A lysine on one strand of the target is the most distinctive feature of this site, because two aspartates from the binder reach it and form salt bridges. The target is a DUF6883 domain-containing protein from the Microgenomates group, and the binder is a nanobody. Everything said here about structure and binding is a computed prediction from a structural model: plausible, but not tested in the laboratory.

Target sequence: MYYVVGMKLPNGEVALVSTKKIKNYLLSIEHPVGKLKAKFFNTTGFSQKDAKKLEQLLLKIAAENELTEITSSEYGKKYIIEGTIKSSKGKSVRIQTIWIVETGKTRPRFITAYPV

Starting nanobody: QVQLVESGGGSVQAGGSLRLSCVASGDISRIKAMGWFRQAPGKEREGVAALDTGDGTTYYADSVKGRFTVSLDNAKNTVYLQMNSLKPEDTALYYCAADRHRVFIGDEPSAYDYWGQGTQVTVSA

Modelled complex:
């Protein structure tokens, strides 16, 4: 029965999401590293002005969805959670979200998201 | 289940060049990003350069931008770091790292799942 027990992000109800990261990295088509992820989110209906809305959708995924993978290193644990999001202007899309709990910390921190 | 082996380190005078290699082996089909970190004595490990293995997007730390180039040879499963115009400040132990998830946001060491043992680069004045 071990494989039928779902696991959620530890402390997911108090996960941290930086609004600046959402706005300036994840939704910014001018960001040198994040621009392709931003292009994806823009085509699904999220622009930079939707940063708070996307933040809330990500927090909901962290609190409610089951993990798909956990990896560990000397720096902490990386948690992978799939979820579905919908903007008011676009279709529902499935994304992977990545959260990290650093060694010595307890609250998960949002790192990035991209299409499945 | 992934092994990373760095090579190419050594000693060089300021202004010189070195090329580091990192060969990936094992279950490499799911590697989504590879990169280089460095750690000087008494300092924290910092990101140097990285490459997304799917779309080729690159990252460079400001301190190395324009001098270092990261590249990938898919046929050999090898990532390279070409280091030109080397400075004494570049002296460090250089680590190769690999990420199975596209966390690729710069110098976030906690995002990398696999690490090499490091190769020493020493740049004398």
């Amino acid at each position: 029965m071990y494989y039928v027990v779902g696991m959620k992000l530890p402390n997911g109800e108090v996960a941290l999401v930086s609004t600046k990261k959402i706005k300036n990295y994840l939704l910014s088509i001018e960001h040198p590293v994040g621009k392709l992820k931003a292009k994806f989110f823009n085509t699904t209906g999220f622009s930079q002005k939707d940063a708070k809305k996307l933040e809330q959708l990500l927090l909901k995924i962290a609190a409610e969805n089951e993990l798909t993978e956990i990896t560990s290193s000397e720096y902490g644990k990386k948690y992978i959670i799939e979820g579905t999001i919908k903007s008011s202007k676009g279709k529902s899309v499935r994304i992977q979200t990545i959260w990290i709990v650093e060694t010595g910390k307890t609250r998960p921190r949002f790192i990035t998201a991209y299409p499945v | 289940q992934v092994q990373l082996v760095e090579s190419g380190g050594g000693s060089v005078q300021a202004g010189g060049s070195l090329r580091l290699s990192c060969v990936a082996s094992g279950d490499i089909s799911r590697i989504k990003a590879m990169g280089w970190f460095r750690q000087a004595p008494g300092k924290e490990r910092e990101g140097v350069a990285a490459l997304d293995t799917g779309d080729g997007t690159t990252y460079y730390a400001d301190s190395v931008k324009g001098r270092f180039t990261v590249s990938l040879d898919n046929a050999k499963n090898t990532v390279y770091l070409q280091m030109n115009s080397l400075k004494p400040e570049d002296t460090a132990l250089y680590y190769c790292a690999a990420d199975r998830h596209r966390v690729f946001i710069g110098d976030e060491p906690s995002a990398y799942d696999y690490w090499g043992q490091g190769t020493q680069v020493t740049v004398s004045a």

That lysine is Lys78. In the starting design, Asp99 and Asp113 of the binder's long CDR3 loop both paired with it. Nearby, the binder's Arg100 formed a salt bridge with the target's Glu69. Further along CDR3, Val103, Phe104 and Ile105 met a greasier patch that included the target's Tyr25, Val33, Ile98 and Ile111. Beyond them, Glu108 paired with the target's Arg109, while Pro109, Ser110 and the framework residue Trp115 rested against its Tyr75. Each candidate below changed one or two residues of the best design so far, the parent.

The first candidate carried Phe104 to Met. Phe104 sits in the middle of CDR3, where its ring lay against the target's Val33. On the matter of Phe104 to Met, predicted binding was essentially unaffected, and the parent stayed as it was. Met104 made only a light contact with Val33, and a backbone hydrogen bond to the target's Tyr114 passed from Arg102 to His101. One greasy side chain had replaced another, which may be why little changed.

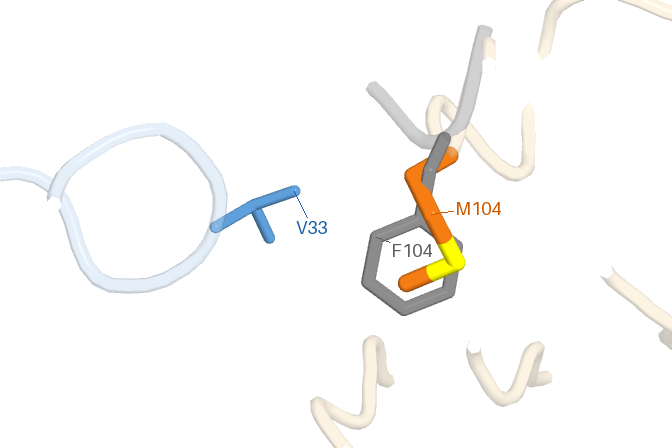
Phe104 to Met beside the target's Val33, with the old side chain in gray, the new one in orange and the target in blue. Throughout, dashed lines are the polar contacts of just the one model drawn; the text goes by what most predictions agree on, which may be fewer bonds.

Next came Pro109 to Gln, near the end of CDR3, where the proline packed against the target's Tyr75. For Pro109 to Gln, the model expected binding to hold at about the same level, so the parent was kept. Gln109 still packed against Tyr75. That preserved contact is the likely reason the swap cost so little.

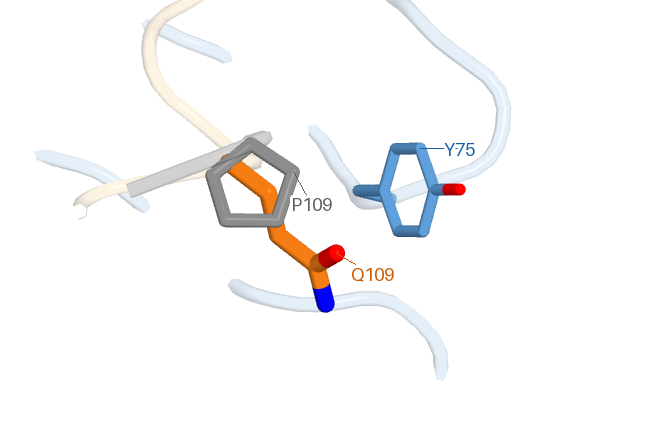
Pro109 to Gln at the target's Tyr75.

Ile105 to Leu followed. In the parent, Ile105 nestled against the target's Tyr25 and Ile111. From what the model said, Ile105 to Leu likely had no real effect on binding, and the parent was unchanged. Yet Leu105 held no steady contact with the target. The contacts don't explain why losing them went unpunished, though it hints that Ile105 was contributing little in this design.

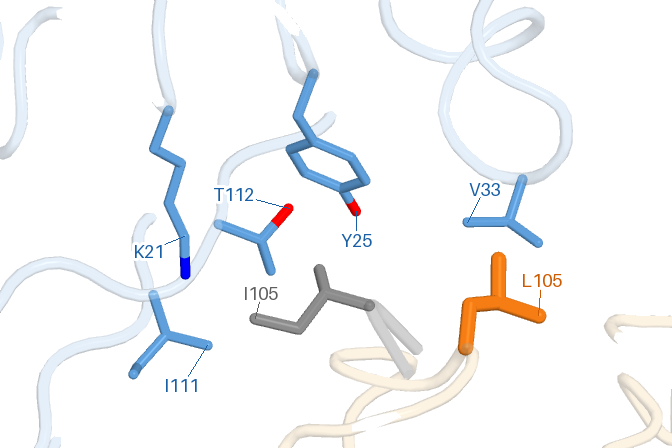
Ile105 to Leu, shown with the target's Lys21, Tyr25, Val33, Ile111 and Thr112.

Another candidate paired Arg100 to Leu with Arg102 to Trp. Arg100 held the salt bridge to the target's Glu69. Arg102 packed on Tyr114, and its backbone hydrogen-bonded to Lys37 and Tyr114. The double mutant was scored against the parent, and its predicted binding was judged roughly equivalent; the parent remained in place. Leu100 lost touch with the target, while Trp102 spread over Leu36, Lys37 and Tyr114. The binder's Arg30, in CDR1, picked up a salt bridge to Glu69, but Asp99 let go of Lys78. Gains and losses may have offset each other, and the pair can't be separated.

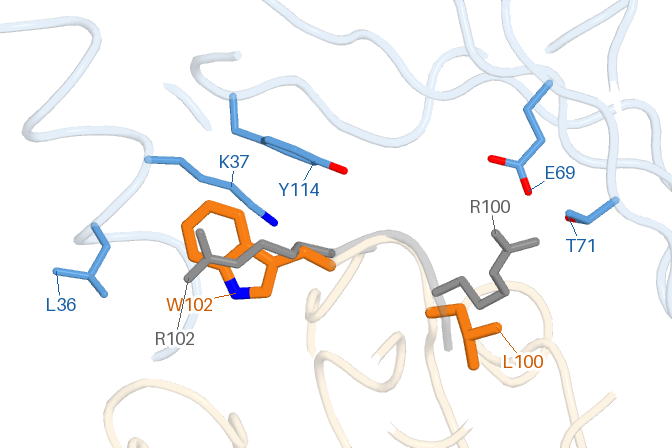
Arg100 to Leu and Arg102 to Trp, near the target's Leu36, Lys37, Glu69, Thr71 and Tyr114.

Ala111 to Lys tested a small residue close to the central lysine. Ala111 touched the target through its backbone, which hydrogen-bonded to Lys78. Once Ala111 to Lys was considered, binding was expected to decrease relative to the parent, and the mutation was dropped. The model couldn't settle on a placement for Lys111, so its contacts can't be read. A plausible reason is that a long, positively charged side chain is unwelcome so near the positive Lys78.

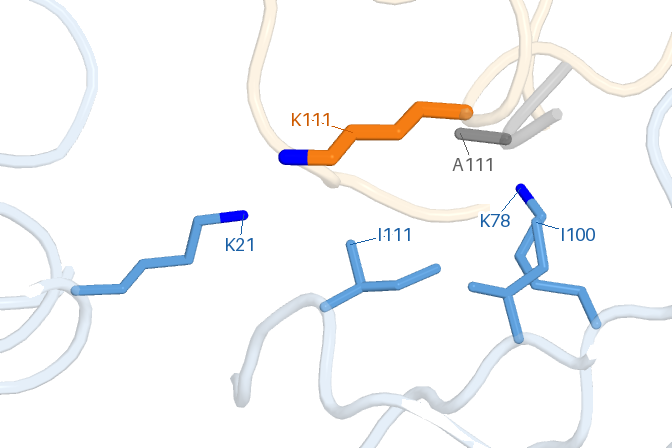
Ala111 to Lys, with the target's Lys21, Lys78, Ile100 and Ile111.

Position 105 then came up again, this time as Ile105 to Tyr. The parent's isoleucine still rested on the target's Tyr25 and Ile111. Swapped into the parent, Ile105 to Tyr boosted predicted binding, and the mutant became the new parent. Tyr105 packed on Lys21 and Tyr25, and Glu108 gained a salt bridge to Lys21, though His101 loosened its hold on Lys78. The larger aromatic side chain probably offered more surface to this part of the target.

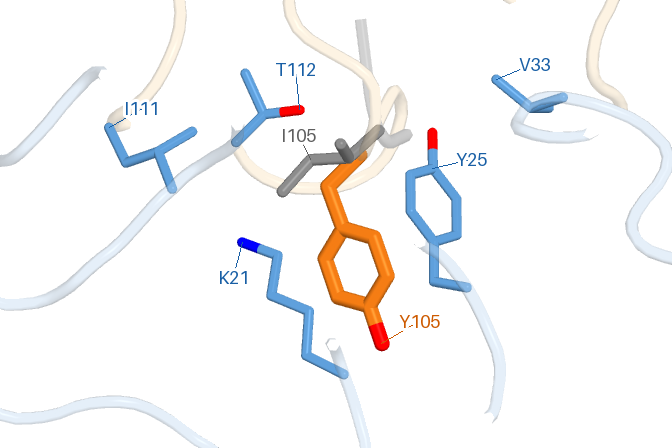
Ile105 to Tyr, with the target's Lys21, Tyr25, Val33, Ile111 and Thr112.

Glu108 to Gly was tried on that new parent. Glu108 now made two salt bridges, to the target's Lys21 and Arg109. On the matter of Glu108 to Gly, predicted binding improved, and the glycine was carried forward. Gly108 itself touched nothing steadily, and Tyr105 let go of both Lys21 and Tyr25. In exchange, His101 hydrogen-bonded to the target's Gln96 and packed on Tyr114. The lost salt bridges don't explain a gain; one possibility is that flexible glycine let the loop settle differently.

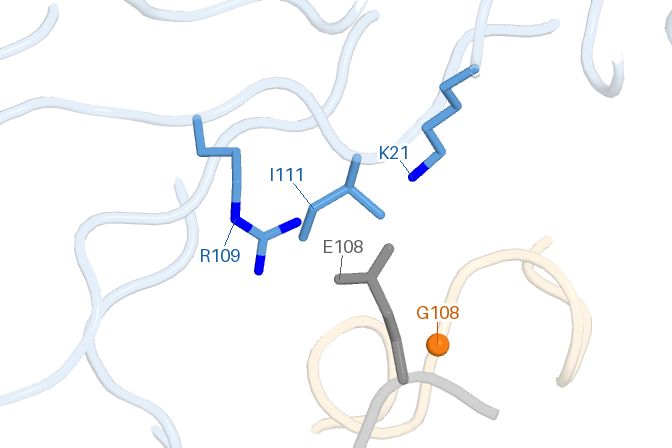
Glu108 to Gly, near the target's Lys21, Arg109 and Ile111.

Gly106 to Asn came next, two residues earlier in the loop. Gly106 only grazed the target's Tyr25 and Val33. For Gly106 to Asn, the model expected binding to hold at about the parent's level, so the glycine stayed. Asn106 packed on Tyr25, His31 and Val33 and added a hydrogen bond to His31. These extra contacts brought no clear benefit, and the model's contacts don't show why.

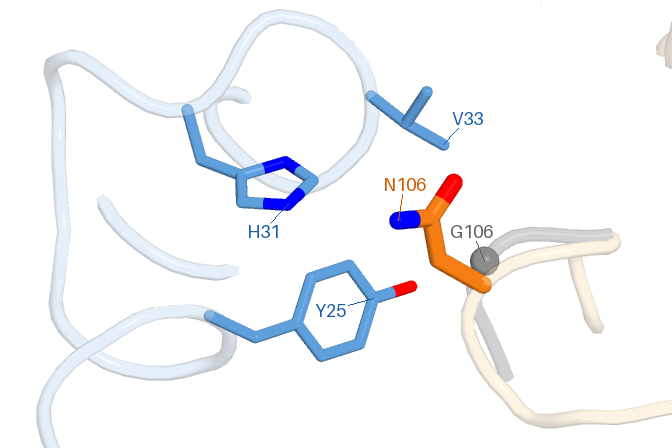
Gly106 to Asn, with the target's Tyr25, His31 and Val33.

Phe104 to Leu returned to the greasy middle of CDR3. In this parent, Phe104 packed on the target's Val33 and on the side chain of Lys37. From what the model said, Phe104 to Leu likely diminished binding, and it was set aside. Leu104 turned to Tyr25 instead, and elsewhere the framework residue Arg45 lost its salt bridge to the target's Glu74. The shorter side chain may simply have been too small to cover both Val33 and Lys37.

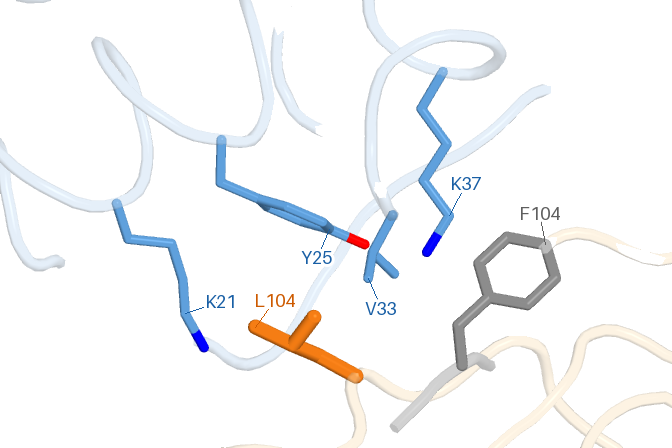
Phe104 to Leu, with the target's Lys21, Tyr25, Val33 and Lys37.

Another double candidate combined Asp99 to Tyr with Phe104 to Ile. Asp99 held its salt bridge to the target's Lys78, and Phe104 covered Val33 and Lys37. The double mutant was scored against the parent, and its predicted binding was judged far worse, so neither change was kept. The model found no dependable placement for either new residue. Losing the negative charge opposite Lys78 is a likely part of the trouble, but the pair doesn't show how the blame divides.

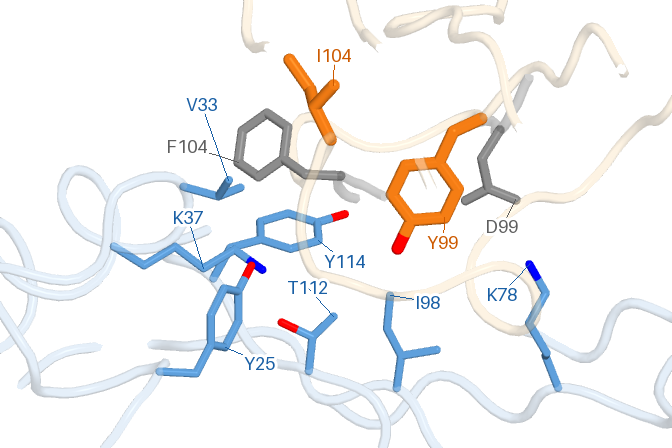
Asp99 to Tyr and Phe104 to Ile, near the target's Tyr25, Val33, Lys37, Lys78, Ile98, Thr112 and Tyr114.

Arg30 to Gln moved to CDR1, at the edge of the interface, where the arginine made only slight contact with the target's Glu69. Once Arg30 to Gln was considered, binding was expected to stay about level with the parent, which was retained. Gln30 had no steady contact with the target. With so little contact to lose, a small effect is unsurprising.

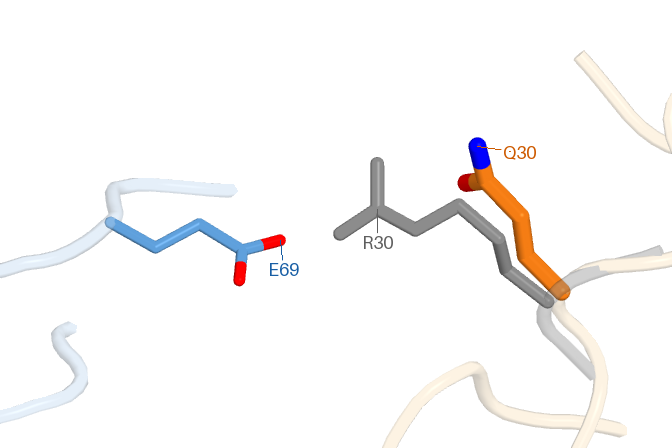
Arg30 to Gln beside the target's Glu69.

Phe104 to Met and Tyr105 to Ile were then made together. The parent's Phe104 packed on the target's Val33 and Lys37, and its Tyr105 on Val33. Swapped into the parent, the pair boosted predicted binding, and the double mutant became the new parent. Met104 still covered Val33 and Lys37, and Ile105 still met Val33. Asp107 gained a backbone hydrogen bond to Tyr25, and the framework residue Asp62 now packed on Pro32. The two greasy side chains may fit better together here, but neither can be given the credit alone.

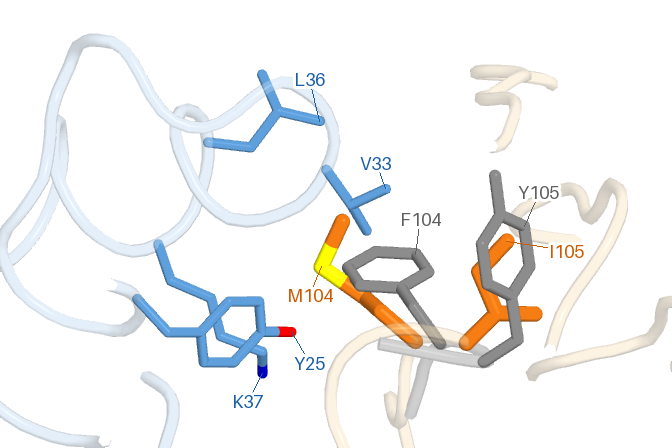
Phe104 to Met and Tyr105 to Ile, with the target's Tyr25, Val33, Leu36 and Lys37.

Asp107 to Pro struck at a busy residue. In the parent, Asp107 formed a salt bridge with the target's Lys37, hydrogen-bonded through its side chain to Tyr25 and Thr112, and through its backbone to Lys21 and Tyr25. On the matter of Asp107 to Pro, predicted binding suffered badly, and the aspartate was kept. The whole pose shifted, leaving Pro107 packed on Ile111. Proline has neither the negative charge nor the backbone N-H of aspartate, which probably explains much of the loss.

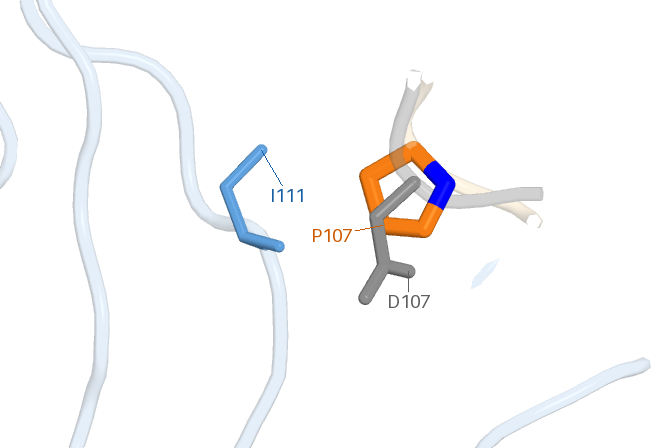
Asp107 to Pro near the target's Ile111, with the old binder laid onto the new pose.

Arg100 to Glu reversed the charge of the residue paired with the target's Glu69. For Arg100 to Glu, the model expected binding to hold at about the same level, and the parent kept its arginine. Glu100 sat close to Glu69, like charge facing like. That should be unfavorable, so the flat result suggests this salt bridge counted for little in the prediction.

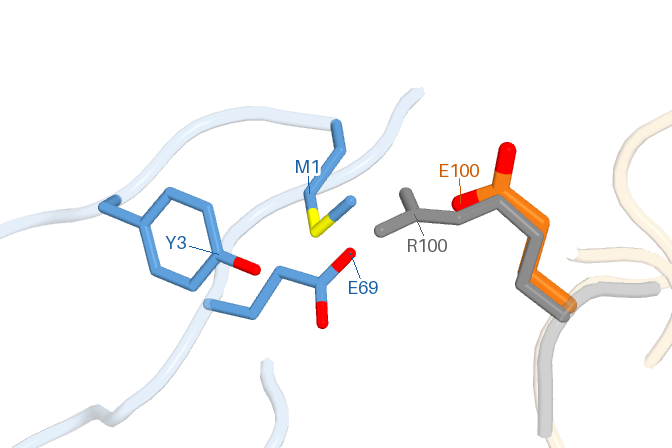
Arg100 to Glu, with the target's Met1, Tyr3 and Glu69.

Asp99 to Ser addressed the contact with the central lysine on its own. Asp99 formed its salt bridge with the target's Lys78. From what the model said, Asp99 to Ser likely diminished binding, and the parent stood. Ser99 only brushed against Lys78. Serine is polar but uncharged, so the lost attraction between opposite charges is the natural explanation.

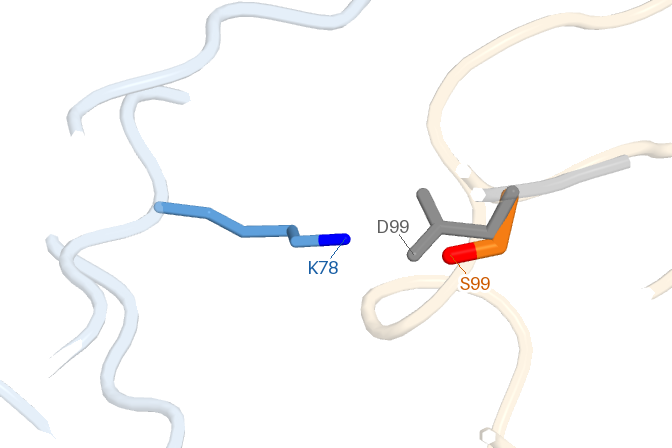
Asp99 to Ser at the target's Lys78.

The best design overall was therefore the parent that carried Met104, Ile105 and Gly108. It differs from the starting nanobody only by Phe104 to Met and Glu108 to Gly, and its predicted binding ranked far better.

Best design: QVQLVESGGGSVQAGGSLRLSCVASGDISRIKAMGWFRQAPGKEREGVAALDTGDGTTYYADSVKGRFTVSLDNAKNTVYLQMNSLKPEDTALYYCAADRHRVMIGDGPSAYDYWGQGTQVTVSA

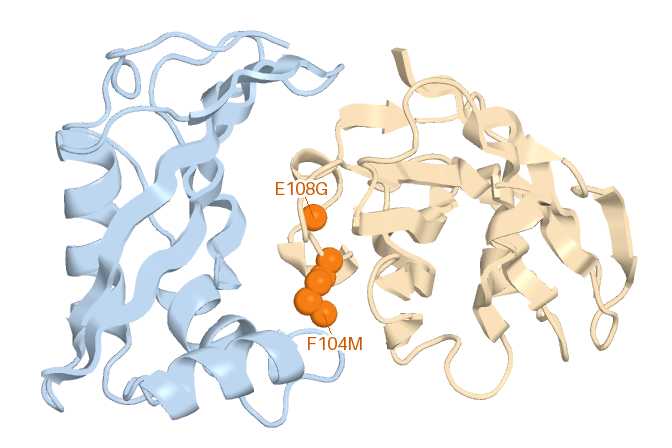
The whole complex, with the target in pale blue, the binder in pale orange and the side chains that differ from the start as orange spheres.

What the predictions favor, then, is a CDR3 that answers the target's positive charges while covering its greasy patch. Position 99 needs a negative charge for Lys78: serine there was worse, and tyrosine was part of a much worse pair. Asp113 meets the same lysine but was never varied. Position 107 favors aspartate, which serves Lys37, Tyr25 and Thr112 together; proline is one to avoid.

Position 104 wants a side chain that can cover Val33 and Lys37. Phenylalanine and methionine both managed it, leucine did not, and isoleucine was tested only alongside the loss of Asp99. Position 105 depends on its surroundings: tyrosine beat isoleucine in the starting design, yet isoleucine returned to advantage together with Met104. At 108, glycine was favored over glutamate despite the lost salt bridges, and at 111 a small alanine was favored over a bulky, positive lysine.

Other positions look more forgiving. Arg30 and Pro109 each tolerated glutamine, Gly106 tolerated asparagine, and Arg100 tolerated even a reversal of charge. The broader lesson is that counting contacts can mislead: the predictions rewarded keeping the right charges at 99 and 107 more than adding new contacts at the edges.